The target was a helicase-associated domain-containing protein from Sinomonas.

Target sequence: MDEFMRRVLSRQITDISDAPQANDDAFLASVEGLRNFLSAKGRAPEAFCPDSEEALMGRWLELQKGHARSGTLCEQRRSVLEEILGPDWSIA

Starting nanobody, numbered sequentially rather than by an antibody scheme: QVQLVESGGSLVQPGGSLRLSCAASGRPVSSLVTGWFRQAPGKEREFVAAIFGKRGLTNYADSAKGRFTLSRDNTKNTVYLQMNSLKPDDTAVYYCAAGSNSFDIREAGGYDYWGQGTQVTVSS

A model of the two together, with the target as the first chain:
Amino acid sequence: MDEFMRRVLSRQITDISDAPQANDDAFLASVEGLRNFLSAKGRAPEAFCPDSEEALMGRWLELQKGHARSGTLCEQRRSVLEEILGPDWSIA
Amino acid sequence: QVQLVESGGSLVQPGGSLRLSCAASGRPVSSLVTGWFRQAPGKEREFVAAIFGKRGLTNYADSAKGRFTLSRDNTKNTVYLQMNSLKPDDTAVYYCAAGSNSFDIREAGGYDYWGQGTQVTVSS
């Protein structure tokens, strides 16, 4: 019981230490990875594929789509992803 | 809602250069994925190059790399394909296409709007 609560609080503290500013840096780094992938491959990264680096990027993108569809993606982040992926990116 | 008009197709000698234009209307080219495809007689339509994203990210087919350059002029709402070192194998009808996302920019099925095509002929 205490170990479970420690894990939950530890995740919450980790989320806090990844405050919006720090998360913006990590978000923009992931966006640059996405830009590079799109330029190299001409397609979106797949969440389930043998290449672990592509799979991580694809799962990250699916997470962003989920946030967009649920209304929990802030307008700044939505705008950055629309810039790269187009206005219909979250519907797919 | 998006109209595309290609121009600039011509007869050129091998080794020559040509610039194709794709004038868009209805939406800013900065908000579109714009692709160039080509189709030679008796062959399937093939991807040449695409420009996408606000920064103008690009992707080129292997046959185009190092010889062709995409650019975009947002004030004229036009995308250009600069073709250098042209070869007889580049002879084709070139089509401009536009789509709303960059999920699969190398496939014709990812594009919703198409121009009528412009003929490029490379012949000695």
């Amino acid at each position: 019981m205490d170990e479970f609560m420690r894990r939950v609080l530890s995740r919450q503290i980790t989320d806090i230490s990844d405050a919006p500013q720090a998360n913006d840096d990590a978000f923009l780094a992931s966006v640059e990875g996405l830009r590079n992938f799109l330029s190299a491959k001409g397609r979106a990264p797949e969440a389930f594929c043998p290449d672990s680096e592509e799979a991580l990027m694809g799962r990250w993108l699916e997470l962003q789509k989920g946030h967009a569809r649920s209304g929990t993606l802030c307008e700044q982040r939505r705008s950055v992803l629309e810039e790269i992926l187009g206005p219909d990116w979250s519907i797919a | 809602q998006v109209q595309l008009v290609e121009s600039g197709g011509s007869l050129v000698q091998p080794g020559g250069s040509l610039r194709l234009s794709c004038a868009a209307s209805g939406r800013p080219v900065s908000s579109l994925v714009t692709g160039w495809f080509r189709q030679a007689p008796g062959k399937e339509r093939e991807f040449v190059a695409a420009i996408f994203g606000k920064r103008g990210l690009t992707n080129y087919a292997d046959s185009a790399k190092g010889r062709f350059t995409l650019s975009r002029d947002n004030t004229k709402n036009t995308v250009y394909l600069q073709m250098n070192s042209l070869k007889p194998d580049d002879t084709a009808v070139y089509y401009c296409a536009a789509g709303s996302n960059s999920f699969d920019i190398r496939e014709a099925g990812g594009y919703d709007y198409w121009g009528q095509g412009t003929q490029v002929t490379v012949s000695s």

Every structure and outcome described here was computed, and none was measured.

The complex between the target and the F52L variant was predicted to be far weaker than that of the starting design. The binder's Phe52, in CDR2, had rested against Leu38 on a target helix. With leucine in its place, no reliable binding geometry emerged. Both side chains are hydrophobic, so the size or flat face of the ring probably mattered. The starting design remained the running best.

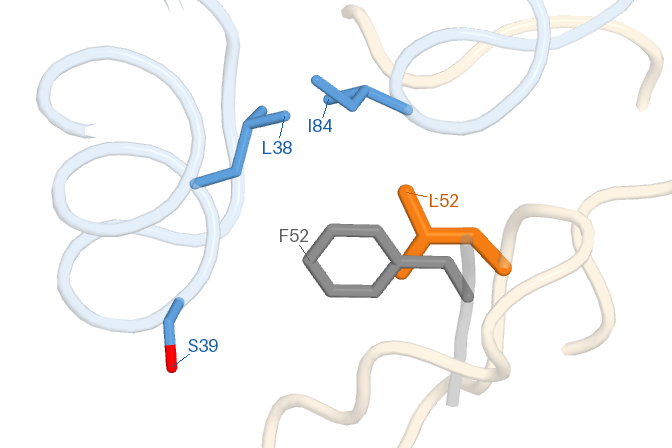
F52L beside target Leu38, Ser39 and Ile84, with the old side chain in gray, the new one in orange and target residues in blue. These views use one predicted model apiece and draw its polar contacts as dashes; the text goes by what most predictions agree on, which may be fewer bonds.

What S102D did to predicted binding was weaken it greatly. Ser102 in the binder's CDR3 had hydrogen-bonded to the backbone of target Ile84, while its own backbone paired with that of Leu85. The variant found no settled position and was dropped. A carboxylate is costly to strip of water, and it may have been unwelcome so near backbone carbonyls.

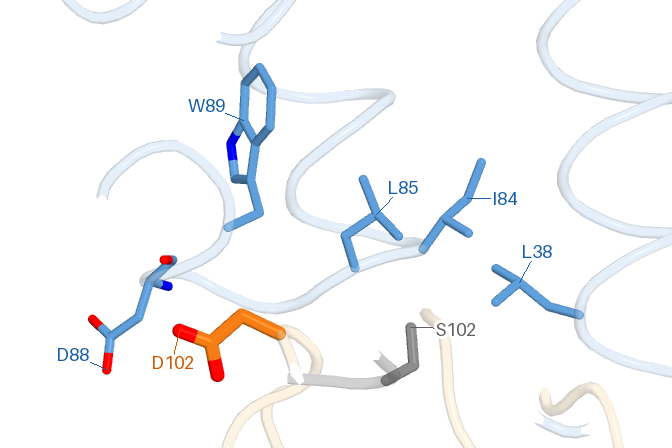
S102D, laid onto the earlier design's pose, near target Ile84, Leu85 and Asp88.

The S102I mutant looked like a step backward in the predictions, and it was not kept. Isoleucine could not reproduce the serine's side-chain hydrogen bond to target Ile84, and it brought a branched group close to the target's backbone. Crowding was a plausible cause, although the modelled complex was too uncertain to show it.

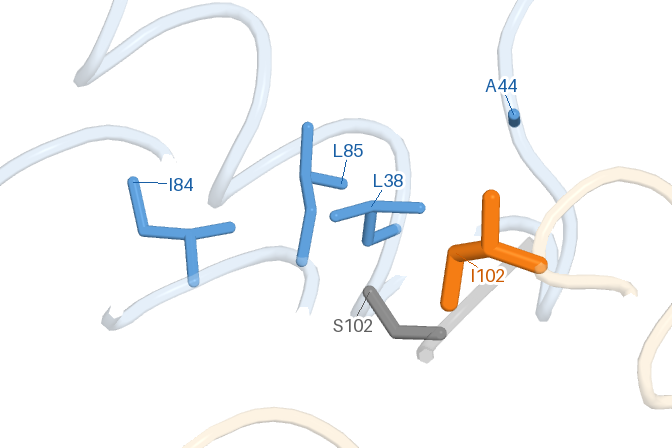
S102I among target Leu38, Ala44, Ile84 and Leu85.

Adding R55N to the binder was expected to make binding much weaker. Arg55 in CDR2 had formed a salt bridge with target Glu32 while lying against the like-charged Arg35. The variant could not be placed with confidence. A short, neutral asparagine removed the repulsion but could form a salt bridge with neither target residue, which may explain the loss. Arginine stayed.

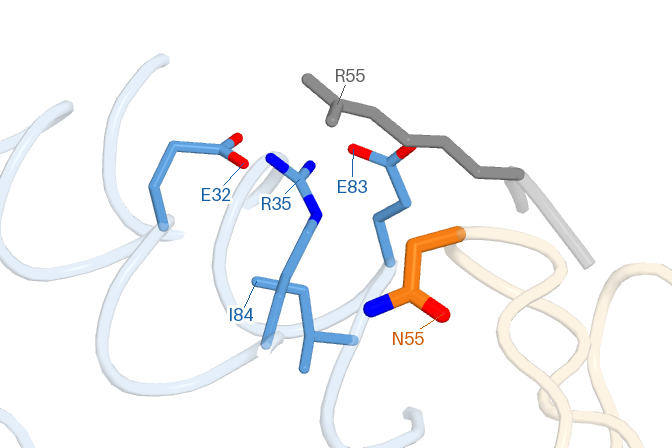
R55N, superimposed on the earlier design's pose, near target Glu32 and Arg35.

The D104R variant was predicted to form a tighter complex than the running best, and it took over that role. Asp104 in the binder's CDR3 had only grazed target Gly42 and Arg43, and the arginine merely brushed Gly42. These contacts did not explain the gain.

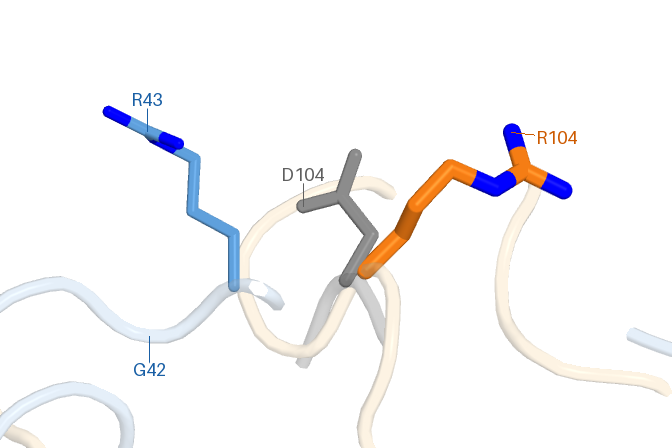
D104R next to target Gly42 and Arg43.

The computed effect of F103I was to weaken binding. In the running best, Phe103 of CDR3 made a backbone hydrogen bond with target Ala44 and set its ring among Ala44, Leu61, Leu85, Trp89 and Ala92. The isoleucine variant had no dependable arrangement and was discarded. Isoleucine branches right next to the backbone, a shape that may have fitted this hydrophobic pocket poorly.

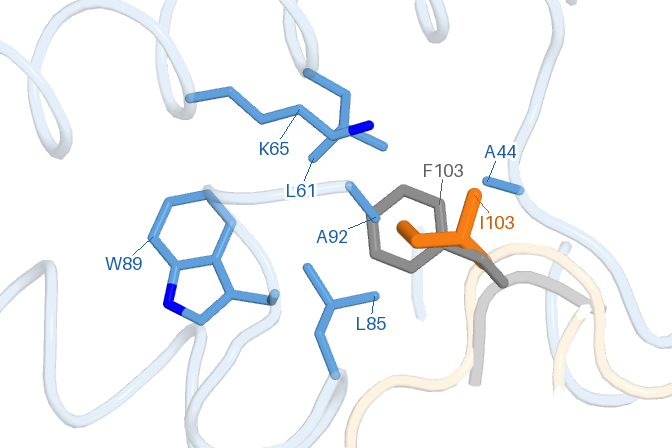
F103I among target Ala44, Leu61, Leu85, Trp89 and Ala92.

The K54R mutant looked like a wash in the calculations. Lys54 in the binder's CDR2 had engaged target Glu83 through a backbone hydrogen bond, packing and a salt bridge. Arginine kept the hydrogen bond and the packing without the salt bridge, suggesting that the ion pair contributed little. The running best was unchanged.

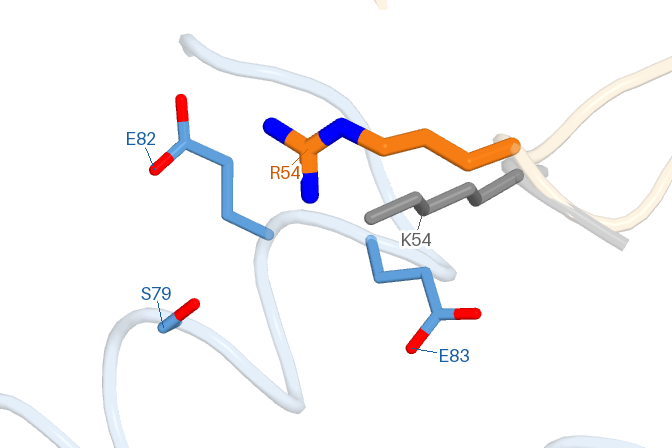
K54R near target Ser79, Glu82 and Glu83.

Adding K54R+S100R+S102A+F103L to the binder was expected to make binding tighter, and this design became the running best. In CDR3, Ser100 had hardly reached the target loop from Leu85 to Asp88. Arg100 lay against Pro87 and Asp88, forming both a salt bridge and a backbone hydrogen bond with the aspartate.

The binder's Ala102 gave up the hydrogen bond to target Ile84, but kept the backbone pairing with Leu85 and packed against it. Leu103 retained the bond to target Ala44 and touched Ala44, Lys65 and Trp89. Binder Arg54 gained a further hydrogen bond with target Glu83, and binder Arg106 a backbone bond with target Gly42. The charge pairing at Asp88 offered an attractive explanation, but no single mutation could be credited.

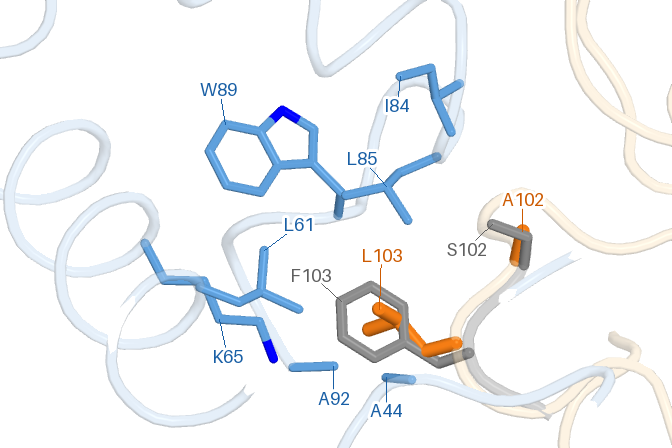
F103L and S102A with target Ala44, Lys65, Ile84, Leu85 and Trp89.

The complex with the N59P variant was predicted to hold far less tightly than the running best. Asn59 in the binder's CDR2 had hydrogen-bonded to the backbone of target Ser39 and Ala40, near the end of a helix, and leaned on Gly42. Proline cannot donate hydrogen bonds and may also have distorted the binder's strand. No credible binding mode remained, and asparagine was retained.

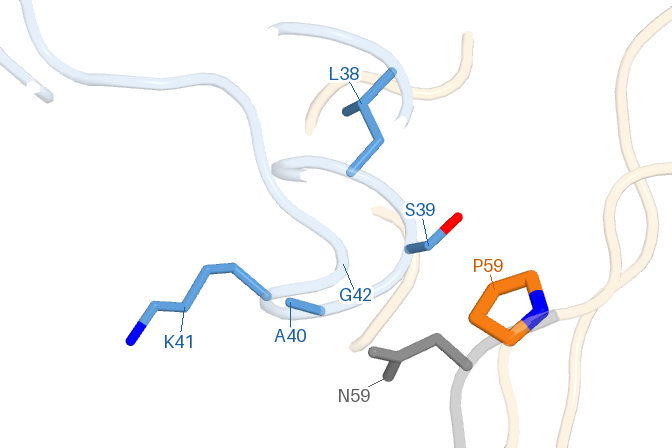
N59P beside target Ser39, Ala40 and Gly42.

What L103T did to modelled binding was weaken it. Threonine preserved the backbone bond and packing with target Ala44 but lost the leucine's contacts with Lys65 and Trp89. Elsewhere, binder Arg54 gained a salt bridge to target Glu83, and binder Asn101 a hydrogen bond to the backbone of target Asp88, evidently without compensating. Small, polar and branched like isoleucine, threonine seemed ill suited to the pocket, and leucine stayed.

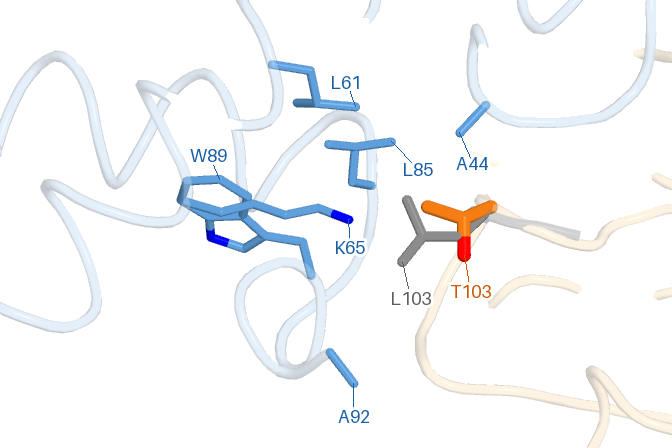
L103T among target Ala44, Lys65, Leu85 and Trp89.

The F52Q mutant looked like a large step backward in predicted binding and was set aside. Glutamine exchanged the ring's contact with target Leu38 for a hydrogen bond to the backbone of Ile84. Nearby, binder Arg54 lost its backbone bond to target Glu83, and Arg55 lost its hold on target Glu32 and Arg35. Together with F52L, this suggested that the ring helped seat CDR2 as a whole.

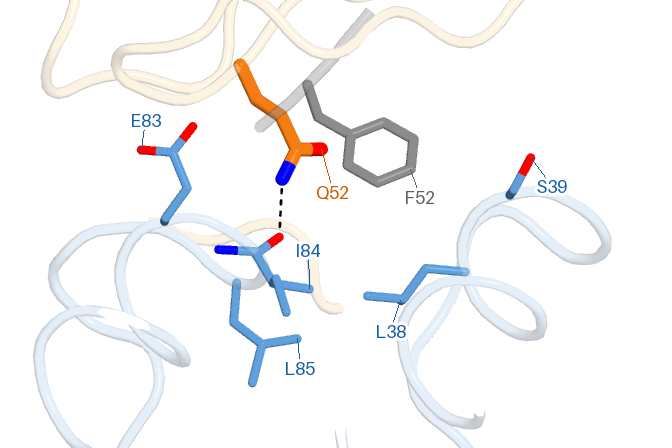
F52Q near target Leu38, Glu83 and Ile84.

Adding V33A to the binder was expected to tighten binding, and the mutation was carried forward. Neither valine nor alanine at this CDR1 position made persistent contact with the target. Any benefit was presumably indirect, perhaps through the way the binder's own loops settled together.

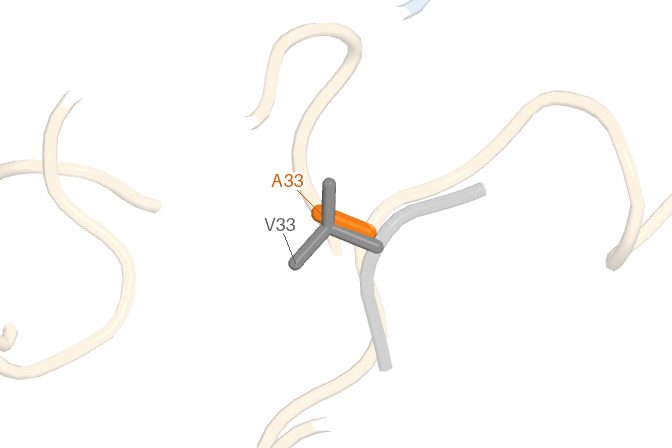
V33A, with no target residue close enough to be drawn.

The I105V variant was computed to bind the target more tightly than the running best, and replaced it. Both residues at this CDR3 position lay against target Gly42 and paired with its backbone. Valine thus did the same work with a smaller side chain, but the unchanged contacts left the improvement unexplained.

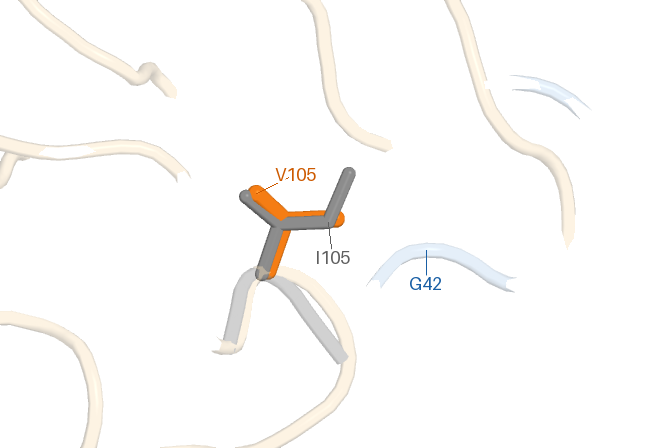
I105V beside target Gly42.

What S31G did to predicted binding was leave it about as it was. Ser31 in the binder's CDR1 had skimmed target Gly86 and Pro87, and glycine stayed in faint contact with Pro87. The side chain appeared to matter little at this edge of the interface, and the running best kept its serine.

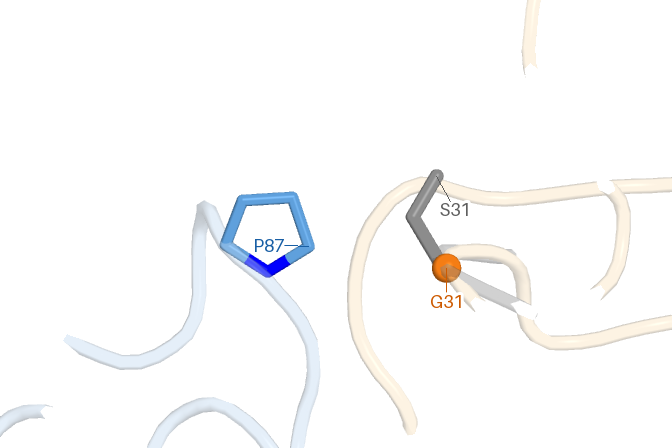
S31G beside target Pro87.

The G53E+L57R+R100S+L103E mutant looked far worse in the predictions, with no trustworthy placement on the target, and was rejected. In CDR2, it put a glutamate near target Glu83 and an arginine where leucine had touched target Arg35, inviting repulsion in both places. In CDR3, it removed the salt bridge to target Asp88 and brought a charge to the hydrophobic pocket. Any of these could have hurt, and their effects could not be separated.

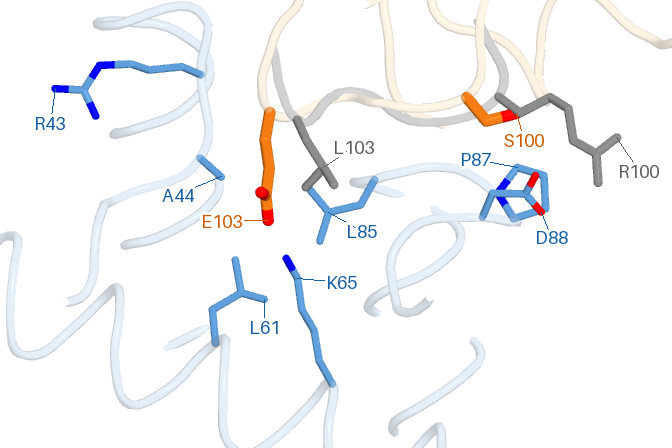
L103E and R100S, laid onto the earlier design's pose, with target Ala44, Lys65, Pro87 and Asp88.

Adding R55E to the binder was expected to make binding tighter. By this stage Arg55 no longer bridged to target Glu32, yet it still lay against the positive Arg35. Glutamate replaced that repulsion with a salt bridge to Arg35, the likely source of the gain. The contrast with R55N, although that was made in an earlier design, suggested that forming an ion pair mattered more than simply removing a charge. Glu55 joined the running best.

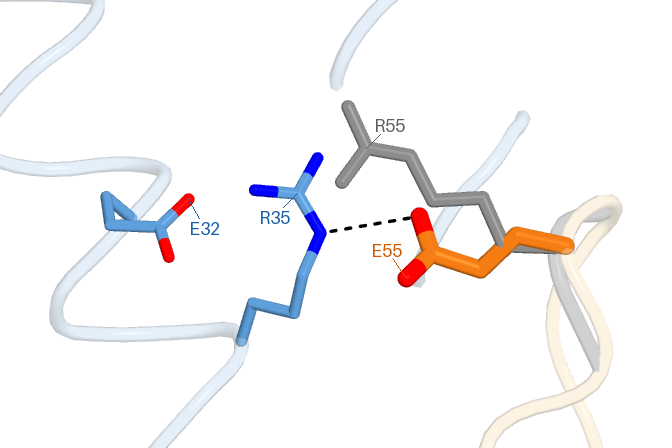
R55E with target Glu32 and Arg35.

The complex with the L57I variant was predicted to be about as tight as the running best. Leu57 in the binder's CDR2 had rested on target Arg35, and isoleucine did likewise while also reaching Ser39. Either hydrophobic shape seemed adequate against this helix, and leucine was retained.

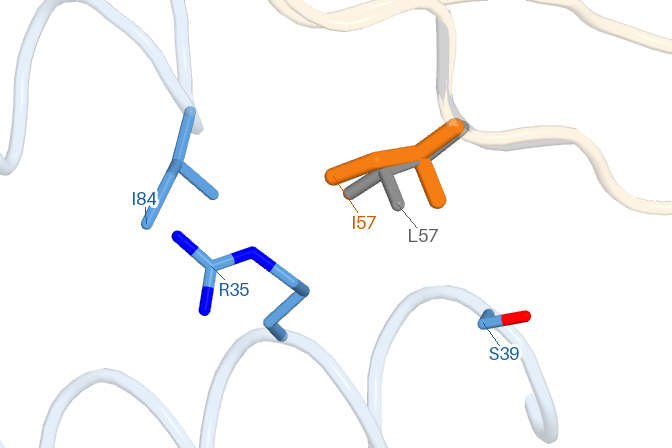
L57I near target Arg35, Ser39 and Ile84.

The computed effect of N101G was to weaken binding greatly, and it was not adopted. Asn101 in the binder's CDR3 had made only glancing contact with target Leu85, Gly86, Asp88 and Trp89, and glycine grazed Leu85 alone. However, the neighbouring Arg100 lost its backbone bond and packing with target Asp88. A salt bridge from binder Arg54 to target Glu83 and contact between binder Leu103 and target Leu85 did not make up the difference. The asparagine may have held CDR3 in a shape that flexible glycine could not sustain.

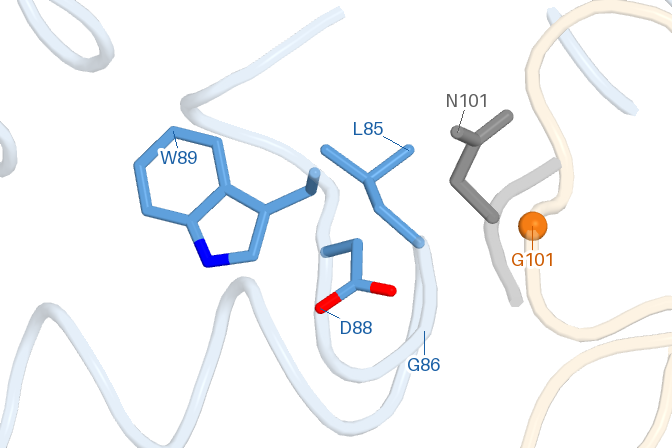
N101G near target Leu85, Gly86, Asp88 and Trp89.

The best design overall carried V33A+K54R+R55E+S100R+S102A+F103L+D104R+I105V. It was predicted to bind far better than the starting nanobody, with a confidently modelled interface.

Final sequence: QVQLVESGGSLVQPGGSLRLSCAASGRPVSSLATGWFRQAPGKEREFVAAIFGREGLTNYADSAKGRFTLSRDNTKNTVYLQMNSLKPDDTAVYYCAAGRNALRVREAGGYDYWGQGTQVTVSS

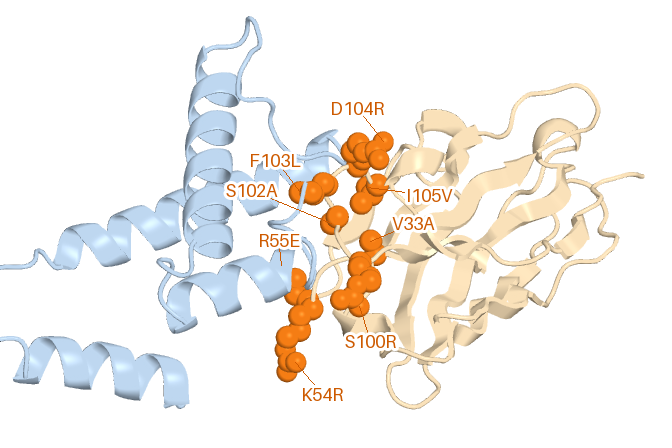
The final complex, with the target in pale blue, the binder in pale orange and side chains that differ from the start as orange spheres.

The predictions favored a binder that laid CDR2 against the target's helices and paired its CDR3 backbone with target Gly42, Ala44, Leu85 and Asp88. In CDR2, they favored aromatic Phe52 on target Leu38, acidic Glu55 opposite target Arg35, and a hydrogen-bond donor, Asn59, at the backbone of target Ser39 and Ala40. Binder position 54 accepted lysine or arginine, and position 57 leucine or isoleucine. In CDR3, the preferred arrangement had arginine at 100 facing target Asp88, asparagine at 101, a small residue at 102, and leucine or phenylalanine at 103, although Arg100, Ala102 and Leu103 were gained only in combination. The binder's Ala33, Arg104 and Val105 each helped for reasons the contacts did not reveal.

The predictions disfavored losing the ring at binder position 52, asparagine at 55, proline at 59, glycine at 101, bulk or negative charge at 102, and side chains branched next to the backbone at 103.